The target is methylated-DNA--protein-cysteine methyltransferase from Thermoplasmata.

Target sequence: MSLHFAFMDIYRDSFPSPIGTIYIAFSSEGIIRIALTEERFGKYSLCKRRKNDEARTQFKEYFDGKRKEFSLPLHFEGTPFQKKVWNVLREIPYGETRSYEWVAKEVGKPRASRAVGNAVGANHLPIVIPCHRVIRKDGGLGGYGYGAAIKKKLLEIELGTPFLEPLSLEKKVASHPKKYLKGRG

Starting minibinder sequence: HSERERQRELRRLTEEMIRLWEQLEALFMAQAAGEGDSDAIKRRIAEIIRRLRELKAERAALQ

Co-folded model of the target and the binder:
Amino acid sequence: MSLHFAFMDIYRDSFPSPIGTIYIAFSSEGIIRIALTEERFGKYSLCKRRKNDEARTQFKEYFDGKRKEFSLPLHFEGTPFQKKVWNVLREIPYGETRSYEWVAKEVGKPRASRAVGNAVGANHLPIVIPCHRVIRKDGGLGGYGYGAAIKKKLLEIELGTPFLEPLSLEKKVASHPKKYLKGRG
Amino acid sequence: HSERERQRELRRLTEEMIRLWEQLEALFMAQAAGEGDSDAIKRRIAEIIRRLRELKAERAALQ
């Protein structure tokens, strides 16, 4: 591996958040990687440390509920299809969700929901590219690379209320116990 | 001579860690996509994380 010439200087920063430590890798062209665990940050943990004050500020504002859009420069690599998907994700407004099928339609491949799911899961810039805003058509969370609890937390921050999966929980309560609706009902 | 051998060993350990991180990234992506055997992927992820911990300790001991 040649590290001597023509490679961008890549730096790392990390800072706390309500969902744990945020790890970022970046160059003069923008943020290259965001990870929510050191294991997923991977080889970027070998980069030199440099404070990214703008990123720290915008993430703090986001988690405080004061920022609805990020304006950080991004440098993301991927296939043309992945980039199409990720750009569609960036159009989903704060506090809103869309289905995987909706994303597939927006990228011009309405029958490709599985390939869309793969591209959504390959997102190297979570939160800033809002893959957490894509959920199943039935209202279920779907997958998330860092687990359902983190995806749910991000949605709850943006909604300002608890996120409930409507059919599985309410359906079971309604069919099961009188006790939950009227005392034991 | 021992310094050169130490540096060579540090480089070897670092290169192996990088290869393992690449494998780990691929496994996380497969897991997120729901591809393959979920239990096998979880076991392989755990194996790689253990190996990375060992390599990190070996690397630290040479510094």
């Amino acid at each position: 591996m040649s590290l001597h010439f023509a490679f961008m200087d890549i730096y790392r920063d990390s800072f706390p958040s309500p969902i744990g430590t945020i790890y970022i890798a970046f160059s003069s062209e923008g943020i290259i990687r965001i990870a929510l665990t050191e294991e997923r940050f991977g080889k970027y943990s070998l980069c030199k440390r440099r404070k990214n004050d703008e990123a720290r500020t915008q993430f703090k504002e986001y988690f405080d509920g004061k920022r609805k859009e990020f304006s950080l420069p991004l440098h993301f690599e991927g296939t043309p299809f992945q980039k199409k998907v990720w750009n569609v994700l960036r159009e989903i407004p704060y506090g809103e969700t869309r289905s995987y099928e909706w994303v597939a339609k927006e990228v011009g491949k309405p029958r490709a929901s599985r390939a869309v799911g793969n591209a959504v899961g390959a997102n190297h810039l979570p939160i800033v590219i809002p893959c957490h805003r894509v959920i199943r058509k039935d209202g279920g969370l779907g997958g998330y690379g860092y687990g359902a609890a983190i995806k749910k937390k991000l949605l709850e921050i943006e909604l300002g209320t608890p996120f409930l999966e409507p059919l599985s929980l309410e359906k079971k309560v309604a069919s099961h116990p009188k006790k939950y609706l009227k005392g034991r009902g | 001579h021992s310094e050169r051998e130490r540096q060579r060993e540090l480089r070897r350990l670092t290169e192996e860690m990088i290869r393992l991180w690449e494998q780990l990234e691929a496994l996380f992506m497969a897991q997120a996509a729901g591809e393959g055997d979920s239990d096998a992927i979880k076991r392989r992820i755990a194996e790689i994380i253990r190996r990375l911990r060992e390599l990190k300790a070996e690397r630290a001991a040479l510094q």

All structures and changes in binding described here are computed, not measured, and reflect how a structure prediction model rates each variant's interface.

The first step changes the binder's Glu25 to Asp and Lys56 to Gln, and predicted binding is much weaker. In the starting design, Glu25 on the first helix grazes the target's Arg33 and His124, while Lys56 on the second just reaches the target's Glu38. The variant cannot be placed reliably on the target. Shortening one side chain and neutralizing the other may weaken helpful charge attractions. The starting design remains the template, the design on which substitutions are made.

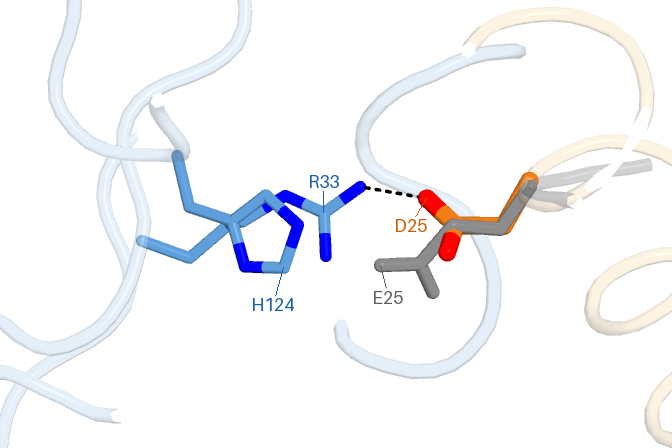
Glu25 to Asp beside the target's Arg33 and His124, with the old side chain gray, the new one orange and target residues blue. These views use one predicted model apiece and draw its polar contacts as dashes; the text follows the consensus of the predictions, so the two can differ.

Next come Ile18 to Phe and Phe28 to Glu, both on the first helix. The variant comes out far behind in the prediction. In the template, Ile18 rests against the target's Leu46, and Phe28 lies across the target's Glu39 and Arg40. No dependable arrangement emerges afterward. Crowding at position 18 and loss of the ring at 28 are both plausible causes.

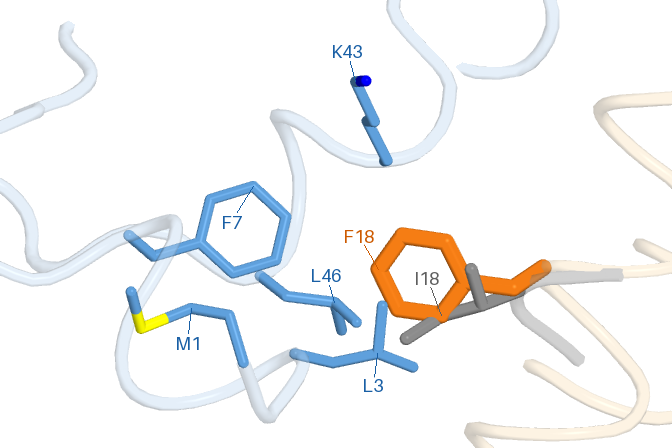
Ile18 to Phe, with the target's Leu3, Phe7, Lys43 and Leu46.

With Glu35 to Tyr and Lys56 to Arg, predicted binding is about the same. Position 35, in the binder's loop, makes no lasting target contact with either side chain. Arg56 turns the lysine's glancing contact with the target's Glu38 into a salt bridge, so a new ion pair need not improve a prediction. Neither substitution is kept.

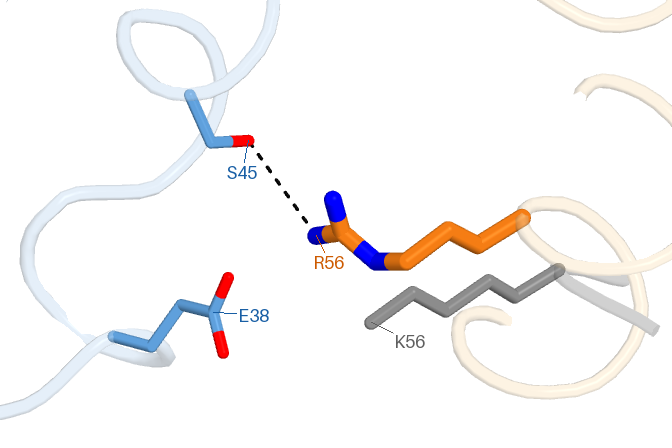
Lys56 to Arg near the target's Glu38 and Ser45.

Changing Glu25 to Lys and Phe28 to Ala puts the design far behind the template in the prediction. The model finds no convincing complex. Lysine would bring a positive charge close to the target's Arg33, and alanine is too small to cover the target's Glu39 and Arg40 as the ring does. Either could account for the loss.

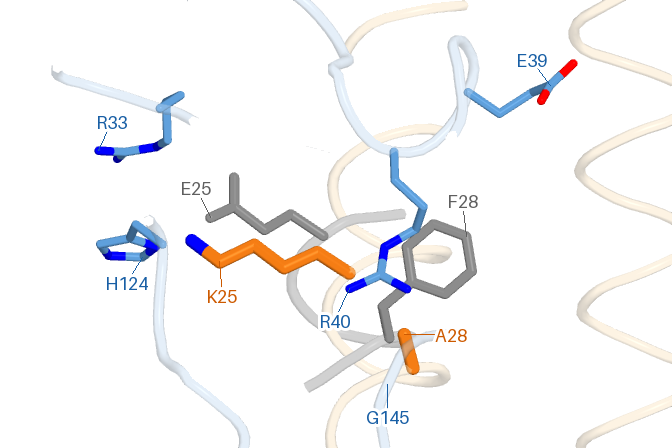
Phe28 to Ala and Glu25 to Lys, with the target's Arg33, Glu39, Arg40 and His124.

The next step pairs Thr14 to Trp with Glu35 to His, and predicted binding is far weaker. Thr14, on the first helix, only brushes the target's Leu46, and Glu35 has no regular partner. Tryptophan may be too bulky for this edge of the interface, but the variant's placement is too uncertain to tell.

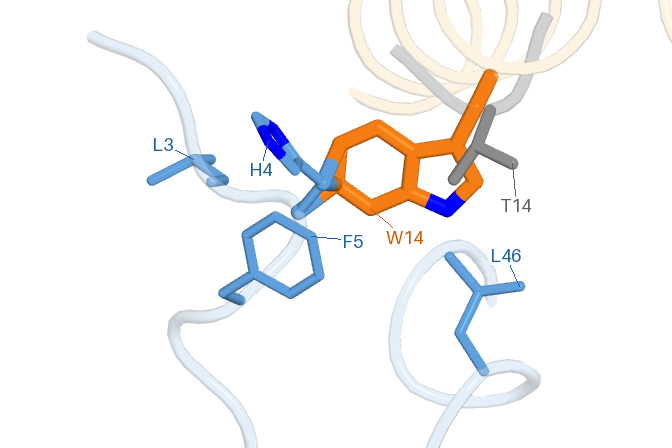
Thr14 to Trp among the target's Leu3, His4, Phe5 and Leu46.

Glu25 to Tyr together with Ala33 to Leu comes out far behind in the prediction. Both original residues touch the target lightly, Glu25 at Arg33 and His124, and Ala33, at the end of the first helix, at Asn118. With the larger side chains, the binder has no well-defined position. Added bulk or the lost negative charge may be responsible.

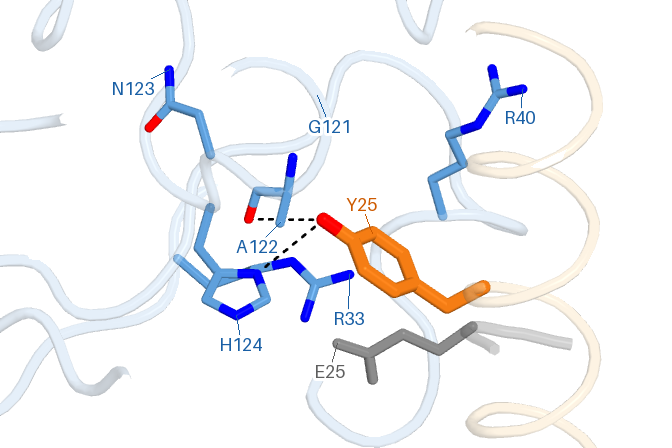
Glu25 to Tyr, with target residues including Arg33, Arg40 and His124.

When Thr14 to Trp is combined with Glu25 to Leu, predicted binding is again much weaker. The template's light contacts with the target's Leu46, Arg33 and His124 give way to an unreliable complex. Trp14 has now appeared in two losing variants, though never alone, and leucine cannot offer the target's arginine an opposite charge, so both remain suspects.

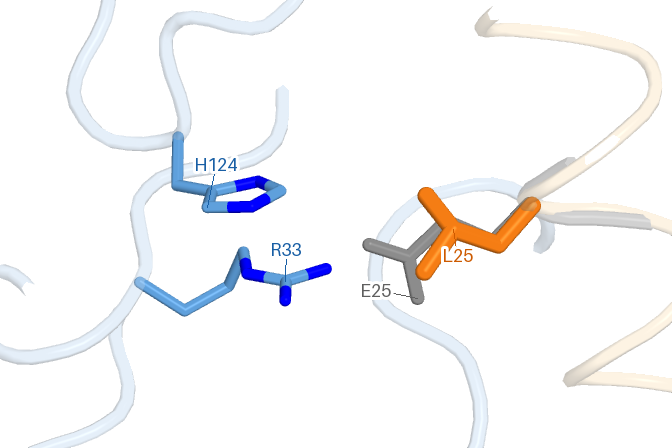
Glu25 to Leu near the target's Arg33 and His124, with the variant superimposed on the template's pose.

Arg11 to Glu and Ala32 to Asp, both on the first helix, are tried next, and the variant comes out ahead in the prediction. Ala32 has no consistent target contact, whereas Asp32 forms a salt bridge with the target's Arg40, the residue that the binder's Phe28 already leans on. Position 11 has no stable contact before or after. The bridge is the likelier explanation, although the charge reversal at 11 could contribute. Both substitutions enter the template.

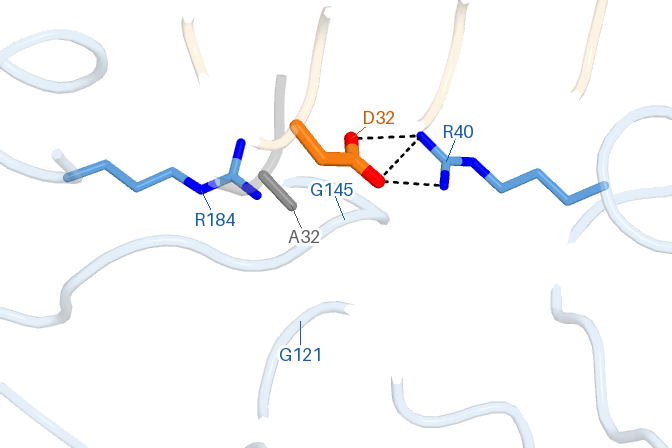
Ala32 to Asp, with the target's Arg40, Gly121, Gly145 and Arg184.

On this template, Phe28 to Glu and Asp32 to Glu make predicted binding much weaker. The binder settles into a different pose. Position 28 leaves the target's Glu39 and Arg40 to pack and form a salt bridge with its Lys43, while position 32 trades the bridge to Arg40 for a hydrogen bond to the target's His124. These polar contacts apparently cannot make up for the original arrangement.

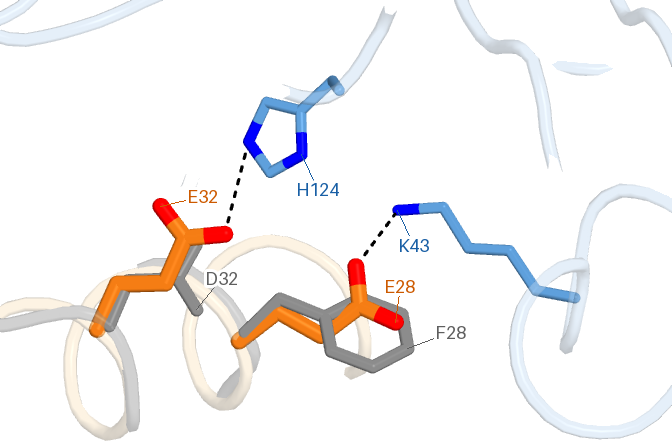
Asp32 to Glu and Phe28 to Glu by the target's Lys43 and His124, with the old binder superimposed on the new pose.

A step with Trp21 to Asp and Phe28 to His falls far behind in the prediction. In the template, Trp21 on the first helix covers the target's Gly42, Lys43, Ser45 and Leu46, and Phe28 covers its Glu39 and Arg40. With smaller, more polar residues at both positions, no trustworthy complex appears, probably because too much packing surface is gone.

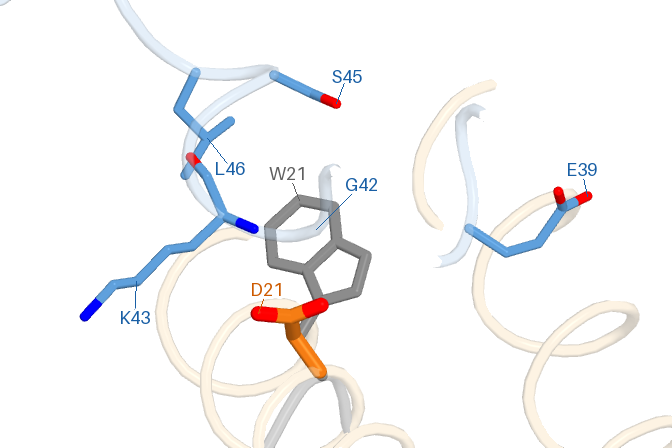
Trp21 to Asp near the target's Gly42, Lys43, Ser45 and Leu46, with the variant overlaid on the template's pose.

After Glu25 to Trp and Ile49 to Tyr, predicted binding is far weaker. Glu25 forms a salt bridge with the target's Arg33 in the current template, while Trp25 instead lies against the target's Arg40, Ala122 and His124. Position 49, on the second helix, meets the target's Glu39 either way. The binder's Ile18 and Met29 also gain packing, against the target's Lys43 and Ala122 respectively. The lost bridge or a poor fit of the large rings may outweigh this extra contact.

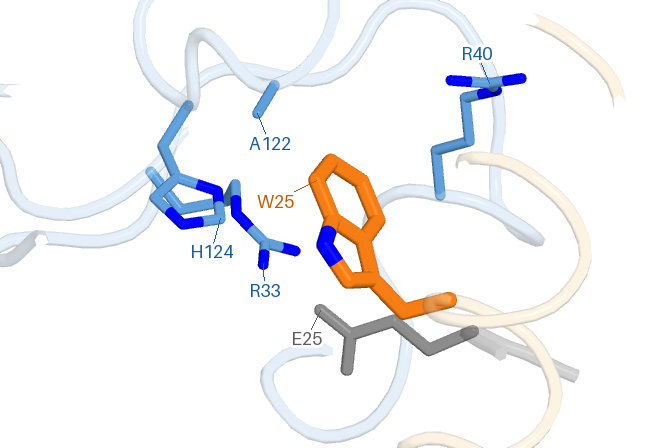
Glu25 to Trp, with the target's Arg33, Arg40, Ala122 and His124.

Leu10 to Ile and Glu22 to Asp follow, and predicted binding is stronger. Neither original residue on the first helix holds a target contact, nor does Ile10, but Asp22 forms a salt bridge with the target's Lys43. The binder's Glu15 also comes to rest on the target's Leu3. The shorter acid may present its charge to the lysine better, though this step does not isolate its effect. Both substitutions are carried forward.

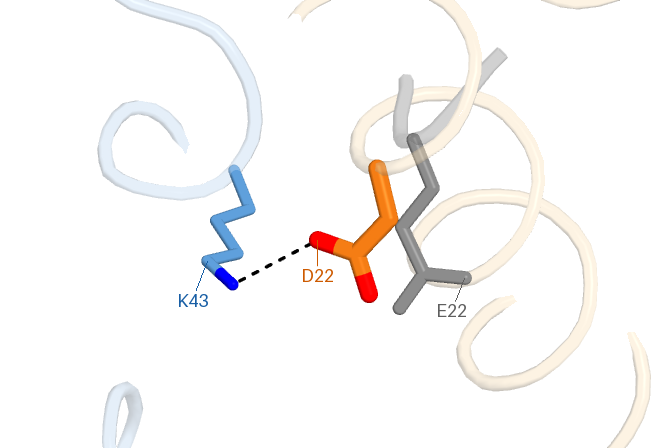
Glu22 to Asp beside the target's Lys43.

With Arg8 to Ala and Trp21 to Tyr, the design comes out ahead in the prediction. Position 8 does not engage the target in either form. Tyr21 preserves the tryptophan's packing against the target's Gly42, Lys43 and Leu46 and adds a hydrogen bond to its Ser45. Elsewhere, the binder's Met17 reaches the target's Leu46, while Glu15 leaves the target's Leu3. A ring bearing a hydroxyl plausibly suits this patch, where glycine leaves room and serine offers a polar partner. This variant becomes the template.

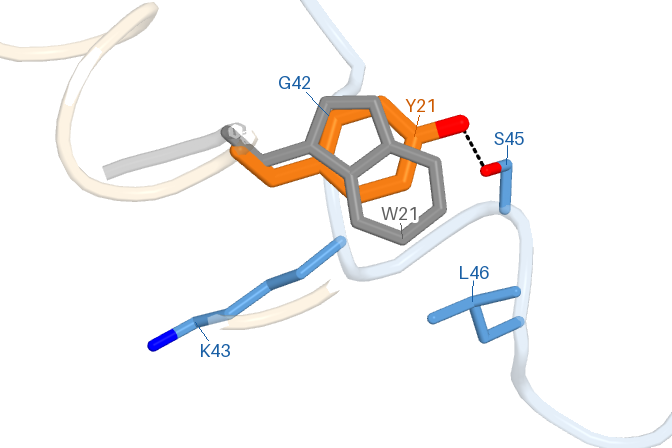
Trp21 to Tyr, with the target's Gly42, Lys43, Ser45 and Leu46.

Changing Glu25 to Pro and Asp32 to Ala leaves predicted binding much weaker. Pro25 loses the faint contact with the target's Arg33 and His124, and Ala32 gives up the salt bridge with its Arg40. Proline also tends to disrupt a helix, so the loss may reflect backbone strain as well as missing charges.

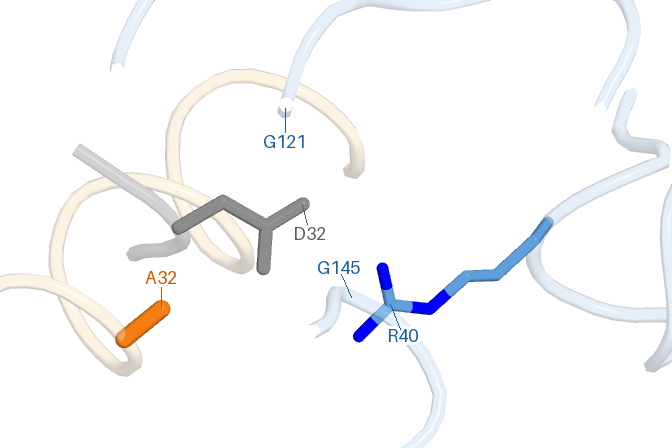
Asp32 to Ala near the target's Arg40, Gly121 and Gly145.

Gln7 to Glu with Glu25 to Asp comes out roughly level with the template in the prediction. Position 7 has no persistent contact either way. Asp25 forms a salt bridge with the target's Arg33, which Glu25 only skims here, but the binder's Thr14 loses its packing against the target's Leu3. These changes may offset each other, and neither substitution is kept. Since Asp25 is tolerated here, the loss in the first step may owe more to Gln56 or to the different template.

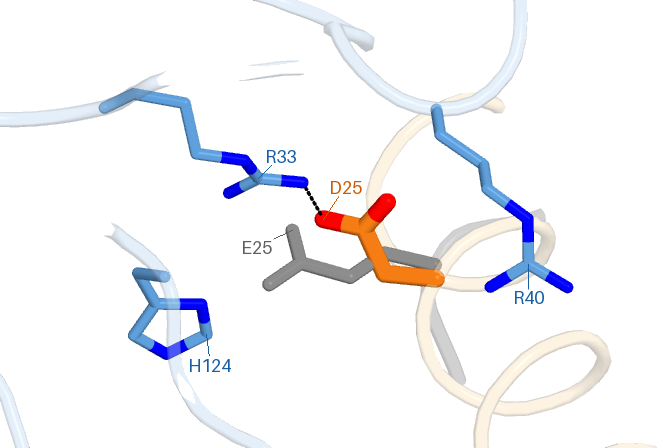
Glu25 to Asp, with the target's Arg33, Arg40 and His124.

The best design carries Arg8 to Ala, Leu10 to Ile, Arg11 to Glu, Trp21 to Tyr, Glu22 to Asp and Ala32 to Asp. Its predicted binding is far stronger than the starting design's, and its interface is modelled with confidence.

Final sequence: HSERERQAEIERLTEEMIRLYDQLEALFMAQDAGEGDSDAIKRRIAEIIRRLRELKAERAALQ

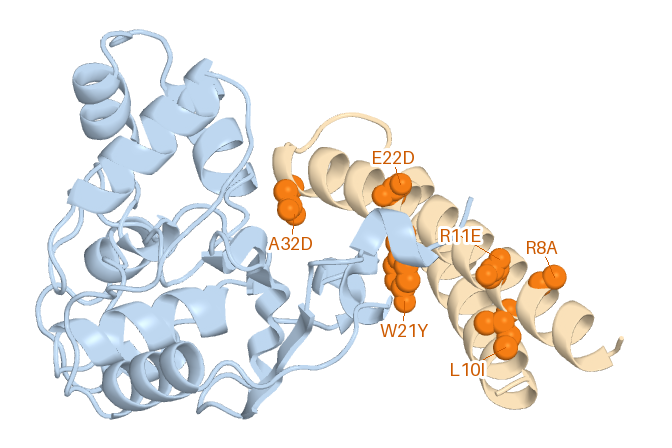
The whole final complex, with the target pale blue, the binder pale orange and side chains that differ from the start as orange spheres.

The predictions favor a binder that lays nonpolar surface along the target's stretch from Glu38 to Leu46. Aromatic rings at binder positions 21 and 28 appear central: Tyr21 covers the target's Gly42, Lys43 and Leu46 and hydrogen bonds to its Ser45, while Phe28 covers its Glu39 and Arg40. Smaller side chains extend the packing, with Thr14 on the target's Leu3, Met17 on its Leu46, Ile18 on its Phe7 and Leu46, and Ile49 on its Glu39.

Around that core, the predictions favor complementary charges: Asp22 for the target's Lys43, Asp32 for its Arg40, Lys or Arg at 56 for its Glu38, and Glu or Asp at 25 near its Arg33. Every variant that replaces Phe28, puts a nonacidic residue at 25 or places tryptophan at 14 falls far behind in the prediction. Because the substitutions come in pairs, their individual effects are inferred, but these are the changes the predictions most consistently argue against.